# A minibinder on the helical face of a DUF4168 protein

The surface covered by this binder was built almost entirely from helices, with aromatic and aliphatic side chains set among glutamines and charged residues. It belonged to a DUF4168 domain-containing protein from Flavobacteriaceae, and the binder was an 84-residue miniprotein with four helices.

Target sequence: MTFRTKKFAGFFLFFALTATTLFAQADQAKVTDAELNKFAAVFQQMRMMNQEVQQKMAQVVAEEEMEIQRFNQIHKAQLDPAVEVETTEEEEEAYEEIVAEIEEVQLEFQENIQENVEKSGLTMERYKQIATRLQTDAELQQRLKDTFQK

Starting binder: LSIRDQLFLALQLAFLAAASGDKKEQERAFDRASEVLDEAIDSVDPASMLAYFPQVRLALKQGKAGERDIERYRRAFRRFVRKQ

Co-folded model of the target and the binder:
Amino acid sequence: MTFRTKKFAGFFLFFALTATTLFAQADQAKVTDAELNKFAAVFQQMRMMNQEVQQKMAQVVAEEEMEIQRFNQIHKAQLDPAVEVETTEEEEEAYEEIVAEIEEVQLEFQENIQENVEKSGLTMERYKQIATRLQTDAELQQRLKDTFQK
Amino acid sequence: LSIRDQLFLALQLAFLAAASGDKKEQERAFDRASEVLDEAIDSVDPASMLAYFPQVRLALKQGKAGERDIERYRRAFRRFVRKQ
């Protein structure tokens, strides 16, 4: 075993690491199966949380003894000044309580996005790149859909 | 992806953009979310669409969206509300 052989092997490892880094950067535009699996897990968890918000909304409306169609009518008038609705004091109080509870659930949802991405093994930058690609890449959308079905 | 999944994805990116403080990222994400919302108006049940708007309200409260982006979301939502 020669001293120079170990030095030369060390130099090759450094060169190979450099080449691997450049190769990985060139491939970051493509989404690997491993990355897509990580993305799919986060995406499914976020979808489940959104379904929980919808279920919570229905529960809060029912606890305030308000029909969901009535809540929607009042909500429309809050967002569009051209829409008029007559409400009782009781309905106004119930509406405000419902909105406040839904906003609390949404705060938890927002706080969980970063945590779930970090747990996945994706960087936030890579997560956003994949999400952005999915908006326009039908082939990637199909790959994601197939991942959900396994 | 379904129109529901596309809307959810676009709104998720809008949330992340609002949190980022990057105005160019915000403009692109809000533009895309507005486009998907306009498409979803005719395809998705109004009650389901109302579940997505708290996410936008939260982003606006954090003060990271510009006034132009806020008004785009309000106009899209007003159109949606008026169609029932």

All structures and binding effects described here were predicted rather than measured, and may be mistaken. Each step altered the parent sequence, the best design up to that point, and its substitutions were carried forward only if the variant outperformed it.

## 1. Positions 16 and 81

With valine in place of Leu16 and glutamine in place of Val81, the binder underperformed in silico. Leu16, on the first helix, had reached the target's Ile113, Met124, Tyr127 and Lys128; the shorter valine retained only Met124 and Lys128. On the fourth helix, Gln81 gave up valine's contact with target Lys76, and the binder shifted. Either loss could have mattered.

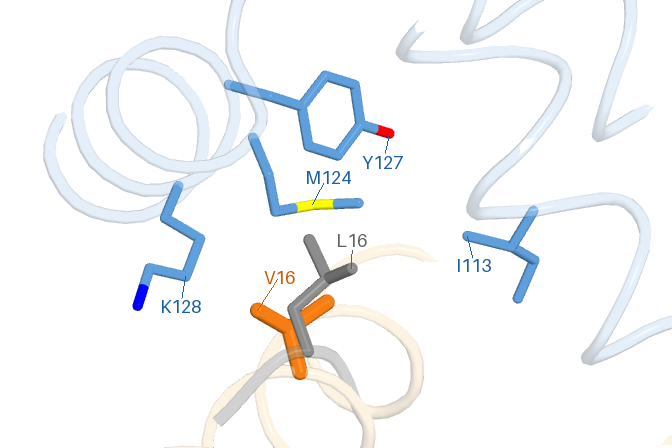
Valine (orange) in place of Leu16 (gray), with target Ile113, Met124, Tyr127 and Lys128 in blue. Dashes in these pictures mark polar contacts in a single prediction; some don't hold up in repeat predictions, and the text doesn't count them.

## 2. Positions 13 and 15

Tyrosine in place of Leu13, together with leucine in place of Phe15, underperformed the parent sequence in silico. Leu13 had rested against target Lys128, Ala131 and Gln135, whereas tyrosine only grazed Thr132 and Gln135, suggesting that the ring fitted poorly. Leu15 made a backbone hydrogen bond to target Gln110, where phenylalanine had packed.

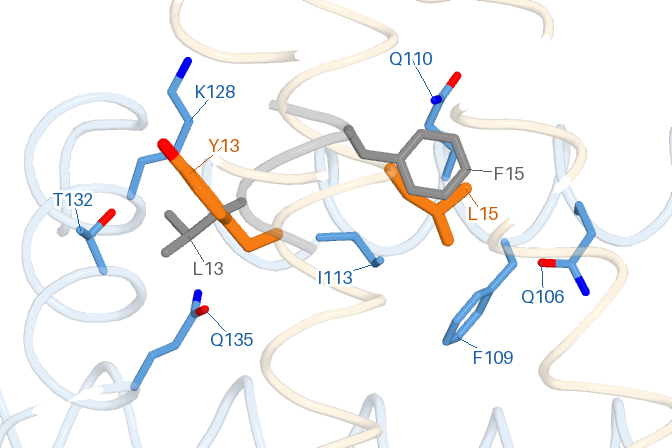
Tyrosine in place of Leu13 and leucine in place of Phe15, near target Gln110, Lys128, Thr132 and Gln135.

## 3. Positions 8 and 16

A variant with asparagine in place of Phe8 and glutamate in place of Leu16 outperformed in silico and became the parent sequence. Phe8 had lain against target Phe43, Met46, Arg47, Asn50 and Phe109; asparagine touched Met46 and hydrogen-bonded to Asn50. Glu16 kept only target Met124 and Lys128. The binder moved, bringing its Gln12 onto target Ile113 and its Phe77 onto target Asn72. A small polar residue at position 8 may have allowed better seating, though neither substitution was tested alone.

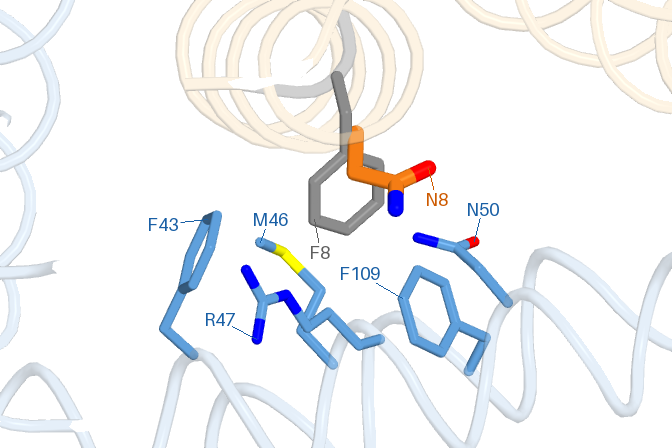
Asparagine in place of Phe8, among target Phe43, Met46, Arg47, Asn50 and Phe109.

## 4. Positions 15 and 77

This step put aspartate in place of Phe15 and leucine in place of Phe77, and it underperformed heavily in silico. Phe15 had covered target Gln106 and Gln110, but aspartate hardly reached Gln110. Phe77 had spanned target Asn72, His75, Lys76 and Leu79, of which leucine held only Leu79. Both positions probably buried less nonpolar surface.

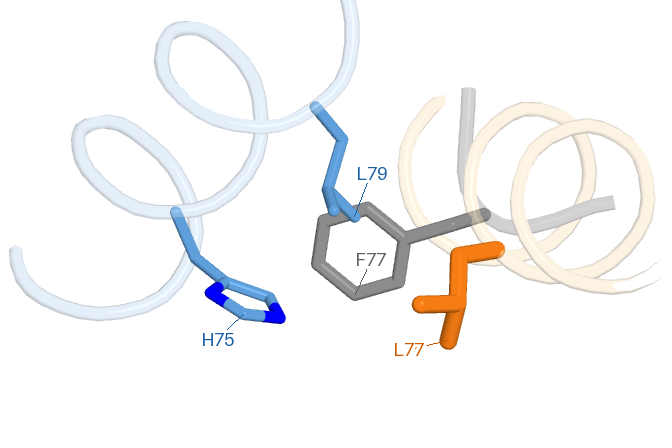
Leucine in place of Phe77 beside target His75 and Leu79, with the parent binder overlaid on the new pose.

## 5. Positions 4 and 32

The binder underperformed in silico with lysine in place of Arg4 and serine in place of Arg32. Arg4 had merely brushed target Gln54, and lysine found no lasting partner. On the second helix, Ser32 exchanged arginine's packing against target Gln135 for a hydrogen bond, which may have been worth little in competition with water. Binder Leu50 also lost contact with target Met57.

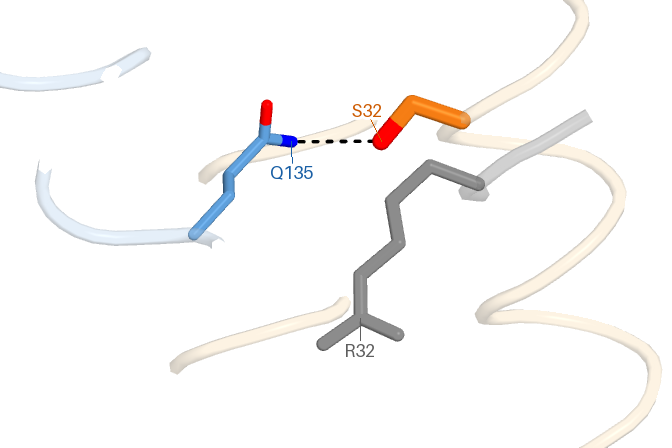
Serine in place of Arg32, next to target Gln135.

## 6. Positions 5 and 13

Glutamine in place of both Asp5 and Leu13 underperformed by a wide margin in silico. Asp5 had touched target Phe43 and formed a salt bridge with Arg47, while Leu13 had covered target Lys128, Ala131 and Gln135. The variant could not be placed reliably, so its contacts were unknown. Removing a charge pair and a hydrophobic contact together was a plausible cause.

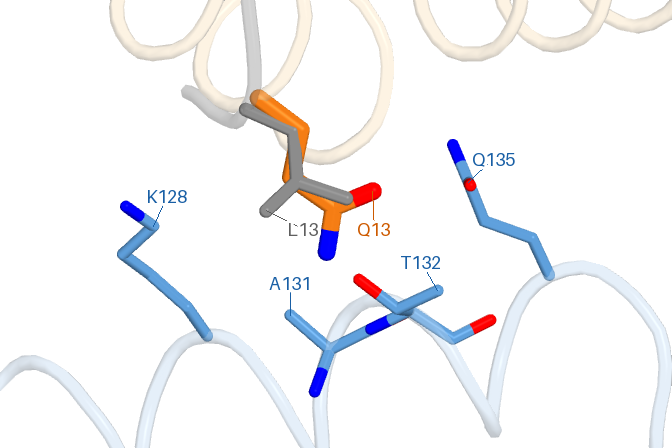
Glutamine in place of Leu13, overlaid on the parent pose, near target Lys128, Ala131, Thr132 and Gln135.

## 7. Positions 5 and 74

Leucine in place of Asp5 came with valine in place of Arg74, and the pair greatly underperformed in silico. Leucine lay against target Phe43 and Arg47 but could not form a salt bridge. Arg74 had hydrogen-bonded to the backbone of target Leu79 and touched Asp80; valine scarcely met Leu79. The binder also shifted. Nonpolar side chains appeared unable to replace one or both polar links.

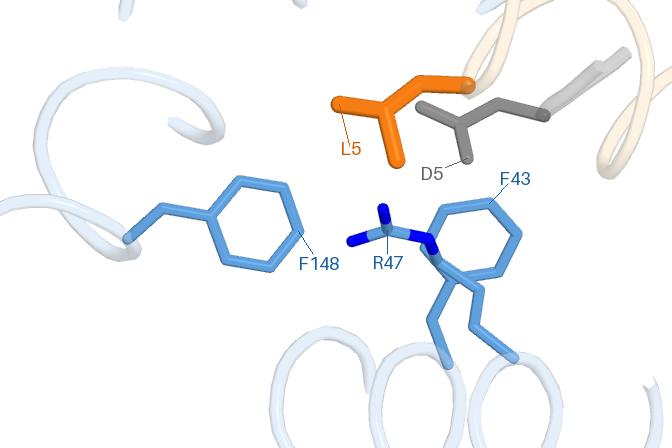
Leucine in place of Asp5, with target Phe43, Arg47 and Phe148.

## 8. Positions 16 and 51

With leucine in place of Glu16 and serine in place of Ala51, the design underperformed in silico. Leu16 regained target Ile113 and Tyr127, while position 51, on the third helix, moved from target Gln54 to Met57. Elsewhere, binder Phe15, Leu58 and Arg74 lost packing against target Gln106, Glu103 and Leu79, respectively. These scattered losses may have outweighed the local gain.

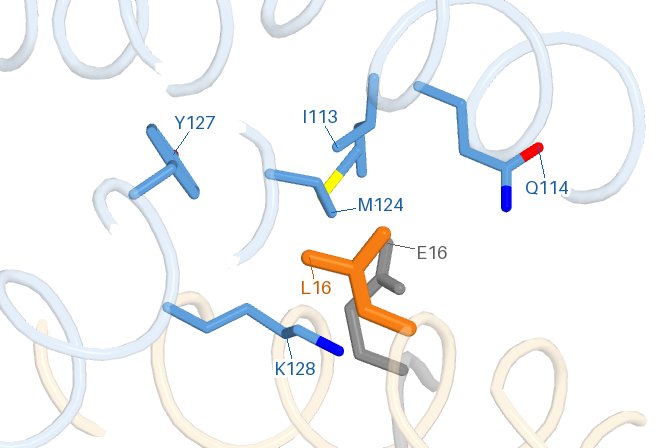
Leucine in place of Glu16, with target Ile113, Gln114, Met124, Tyr127 and Lys128.

## 9. Positions 16 and 57

Leucine in place of Glu16, now paired with tyrosine in place of Arg57, outperformed in silico, and both were kept. Leu16 again filled the patch formed by target Ile113, Met124, Tyr127 and Lys128. Arg57 had touched target Leu79, and the tyrosine ring added His75. Since the previous step shared Leu16, the difference pointed to the accompanying substitutions: a helpful Tyr57, a harmful Ser51, or both.

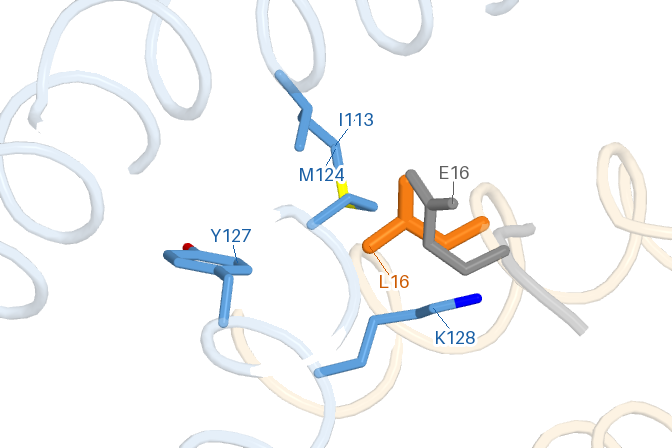
Leucine in place of Glu16, among target Ile113, Met124, Tyr127 and Lys128.

## 10. Positions 12 and 52

Tyrosine in place of Gln12 and histidine in place of Tyr52 gave a variant that underperformed in silico. Tyr12 preserved glutamine's packing against target Phe43, Met46, Phe109 and Ile113, but hydrogen-bonded to the Met46 backbone instead of Tyr127. His52 lost the hydrogen bond that tyrosine had made to target Asn50. The original polar pairings may have suited this surface better.

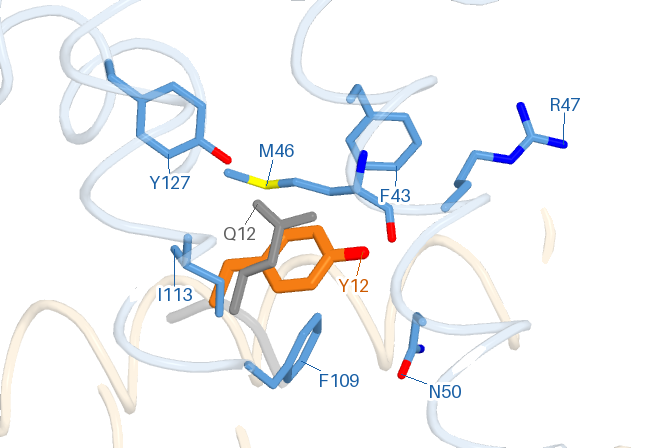
Tyrosine in place of Gln12, with target Phe43, Met46, Phe109, Ile113 and Tyr127.

## 11. Positions 12 and 20

Given methionine in place of Gln12 and tryptophan in place of Ser20, the binder underperformed severely in silico. Methionine touched target Phe39, Met46 and Tyr127 but lacked the amide that had bonded to Tyr127. Ser20 had skimmed target Lys128, while tryptophan settled against Gln114. Both replacements of Gln12 had lost the same hydrogen bond, suggesting that it mattered, although the bulky tryptophan could have contributed.

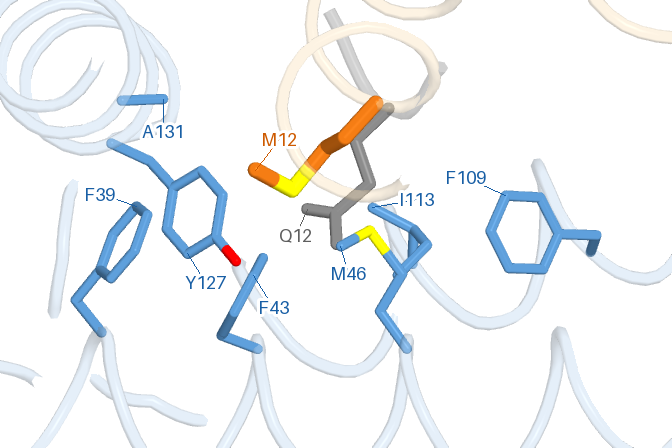
Methionine in place of Gln12, near target Phe39, Phe43, Met46 and Tyr127.

## 12. Positions 13 and 15

Tyrosine in place of both Leu13 and Phe15 underperformed markedly in silico. As in step 2, Tyr13 gave up leucine's seat on target Lys128, Ala131 and Gln135, here just brushing Thr132. Tyr15 gained a hydrogen bond to target Gln106 but stopped packing against Gln110. The recurring loss at position 13 suggested a preference for leucine, without isolating it.

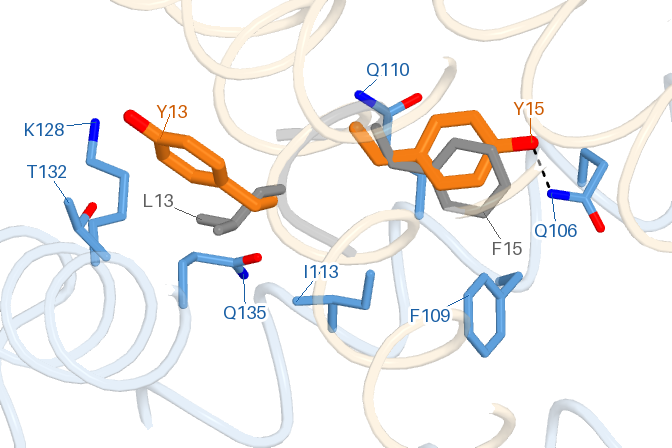
Tyrosine in place of Phe15 and Leu13, with target Gln106, Phe109, Gln110, Lys128, Thr132 and Gln135.

## 13. Positions 10 and 28

Serine in place of Ala10 and lysine in place of Arg28 roughly matched the parent sequence in silico. Position 10 grazed target Gln135 before and after, and Lys28 lost only a glancing contact with target Thr132. Both sat at the rim, where conservative substitutions probably had little to disturb.

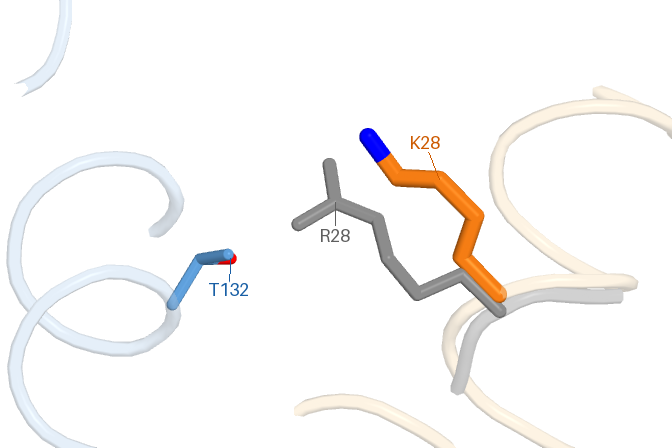
Lysine in place of Arg28, near target Thr132.

## 14. Positions 8 and 50

This step put aspartate in place of Asn8 and phenylalanine in place of Leu50; the result outperformed in silico and became the parent sequence. Asp8 kept asparagine's contact with target Phe43 and its hydrogen bond to Asn50. Leu50 had met target Ile68 and Phe71, and the larger ring extended to Met57 and Val61. Fuller coverage of this hydrophobic patch was a likely contributor, though a negative charge near target Arg47 may also have helped.

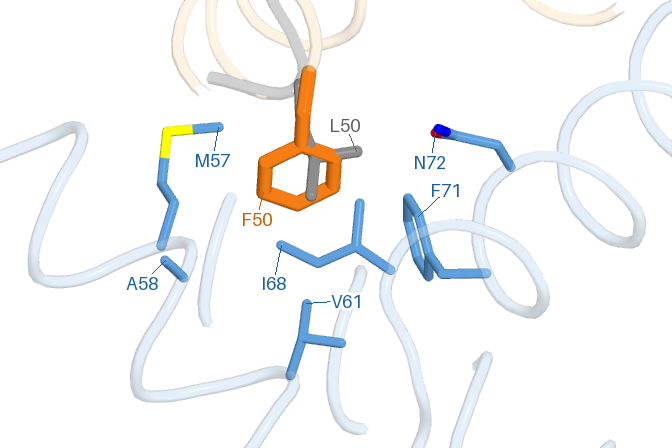
Phenylalanine in place of Leu50, among target Met57, Val61, Ile68 and Phe71.

## 15. Positions 1 and 4

With glutamine in place of Leu1 and threonine in place of Arg4, performance in silico was essentially unchanged. Leu1 had packed against target Gln141 and made a backbone hydrogen bond to it, whereas glutamine only skirted it. Position 4 had no stable partner in either form. These side chains seemed to contribute little.

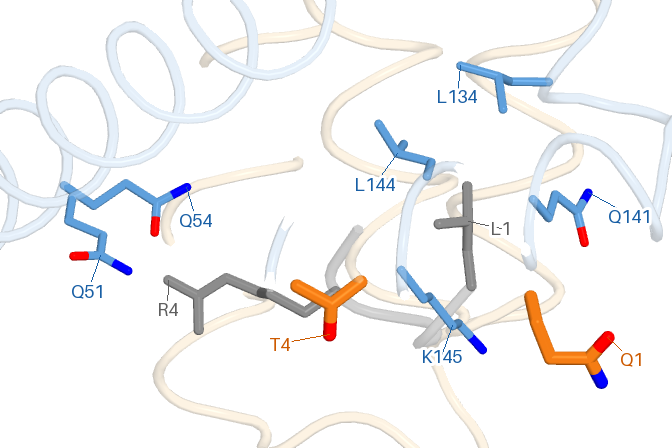
Glutamine in place of Leu1 and threonine in place of Arg4, with target Gln54, Leu134 and Gln141.

## 16. Positions 1 and 55

Methionine in place of Leu1, combined with serine in place of Gln55, performed about level with the parent sequence in silico. Met1 touched target Leu134 as well as Gln141. Ser55 bonded to target Gln106 but lost glutamine's hydrogen bonds to Asn50 and Gln54. Those bonds were either dispensable or offset by other changes.

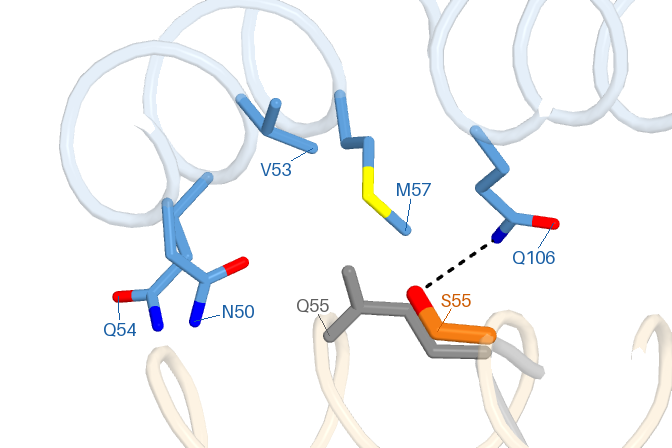
Serine in place of Gln55, near target Asn50, Gln54, Met57 and Gln106.

## 17. Positions 15 and 54

Isoleucine in place of Phe15 and phenylalanine in place of Pro54 outperformed in silico and were retained. Ile15 held the contacts with target Phe109, Gln110 and Ile113 and added Gln106. Pro54 had touched only target Met57; phenylalanine also reached Phe71, His75, Val99 and Ile102. The ring probably filled a hydrophobic recess, and removing proline may have steadied the third helix, but the two substitutions were not separated.

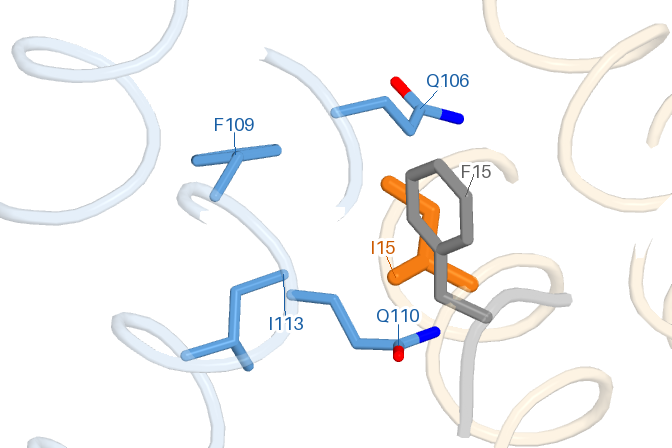
Isoleucine in place of Phe15, with target Gln106, Phe109, Gln110 and Ile113.

## The resulting design

The variant from step 17 was the best overall and far outperformed the starting binder in silico. It differed from the start by Asp8, Ile15, Phe50, Phe54 and Tyr57, with position 16 back at leucine.

Final binder: LSIRDQLDLALQLAILAAASGDKKEQERAFDRASEVLDEAIDSVDPASMFAYFFQVYLALKQGKAGERDIERYRRAFRRFVRKQ

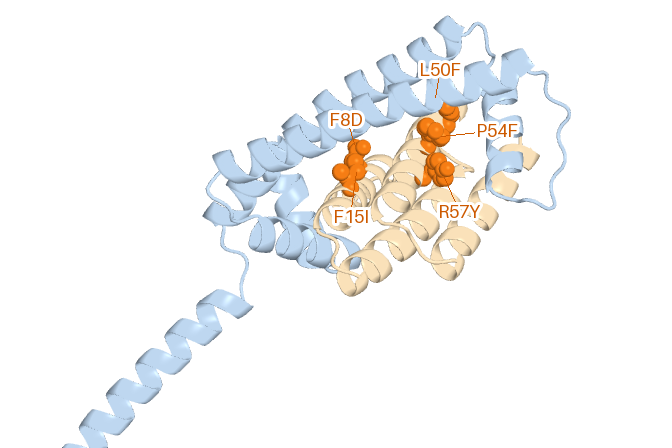
The final complex, with the target pale blue, the binder pale orange and the side chains that differ from the start as orange spheres.

## What this target favored

On the binder's first helix, the predictions favored aliphatic residues: Leu13 against target Ala131, Ile15 against target Phe109 and Ile113, and, less certainly, Leu16 against target Met124. Alongside these they favored specific polar partners, with Asp5 facing target Arg47, Gln12 bonding to target Tyr127, and a small polar residue at position 8.

On the third and fourth helices, they favored aromatic rings at positions 50, 54, 57 and 77, covering the target from Met57 and Phe71 to His75 and Leu79, with binder Arg74 reaching that leucine's backbone. Binder positions 1, 10, 28 and 55 tolerated the substitutions tried.

The predictions disfavored variants that neutralized Asp5, replaced Gln12, put tyrosine or glutamine at position 13, placed aspartate at position 15, or shortened Arg74 or Phe77. Because every step combined two substitutions, each single-position preference remained an inference.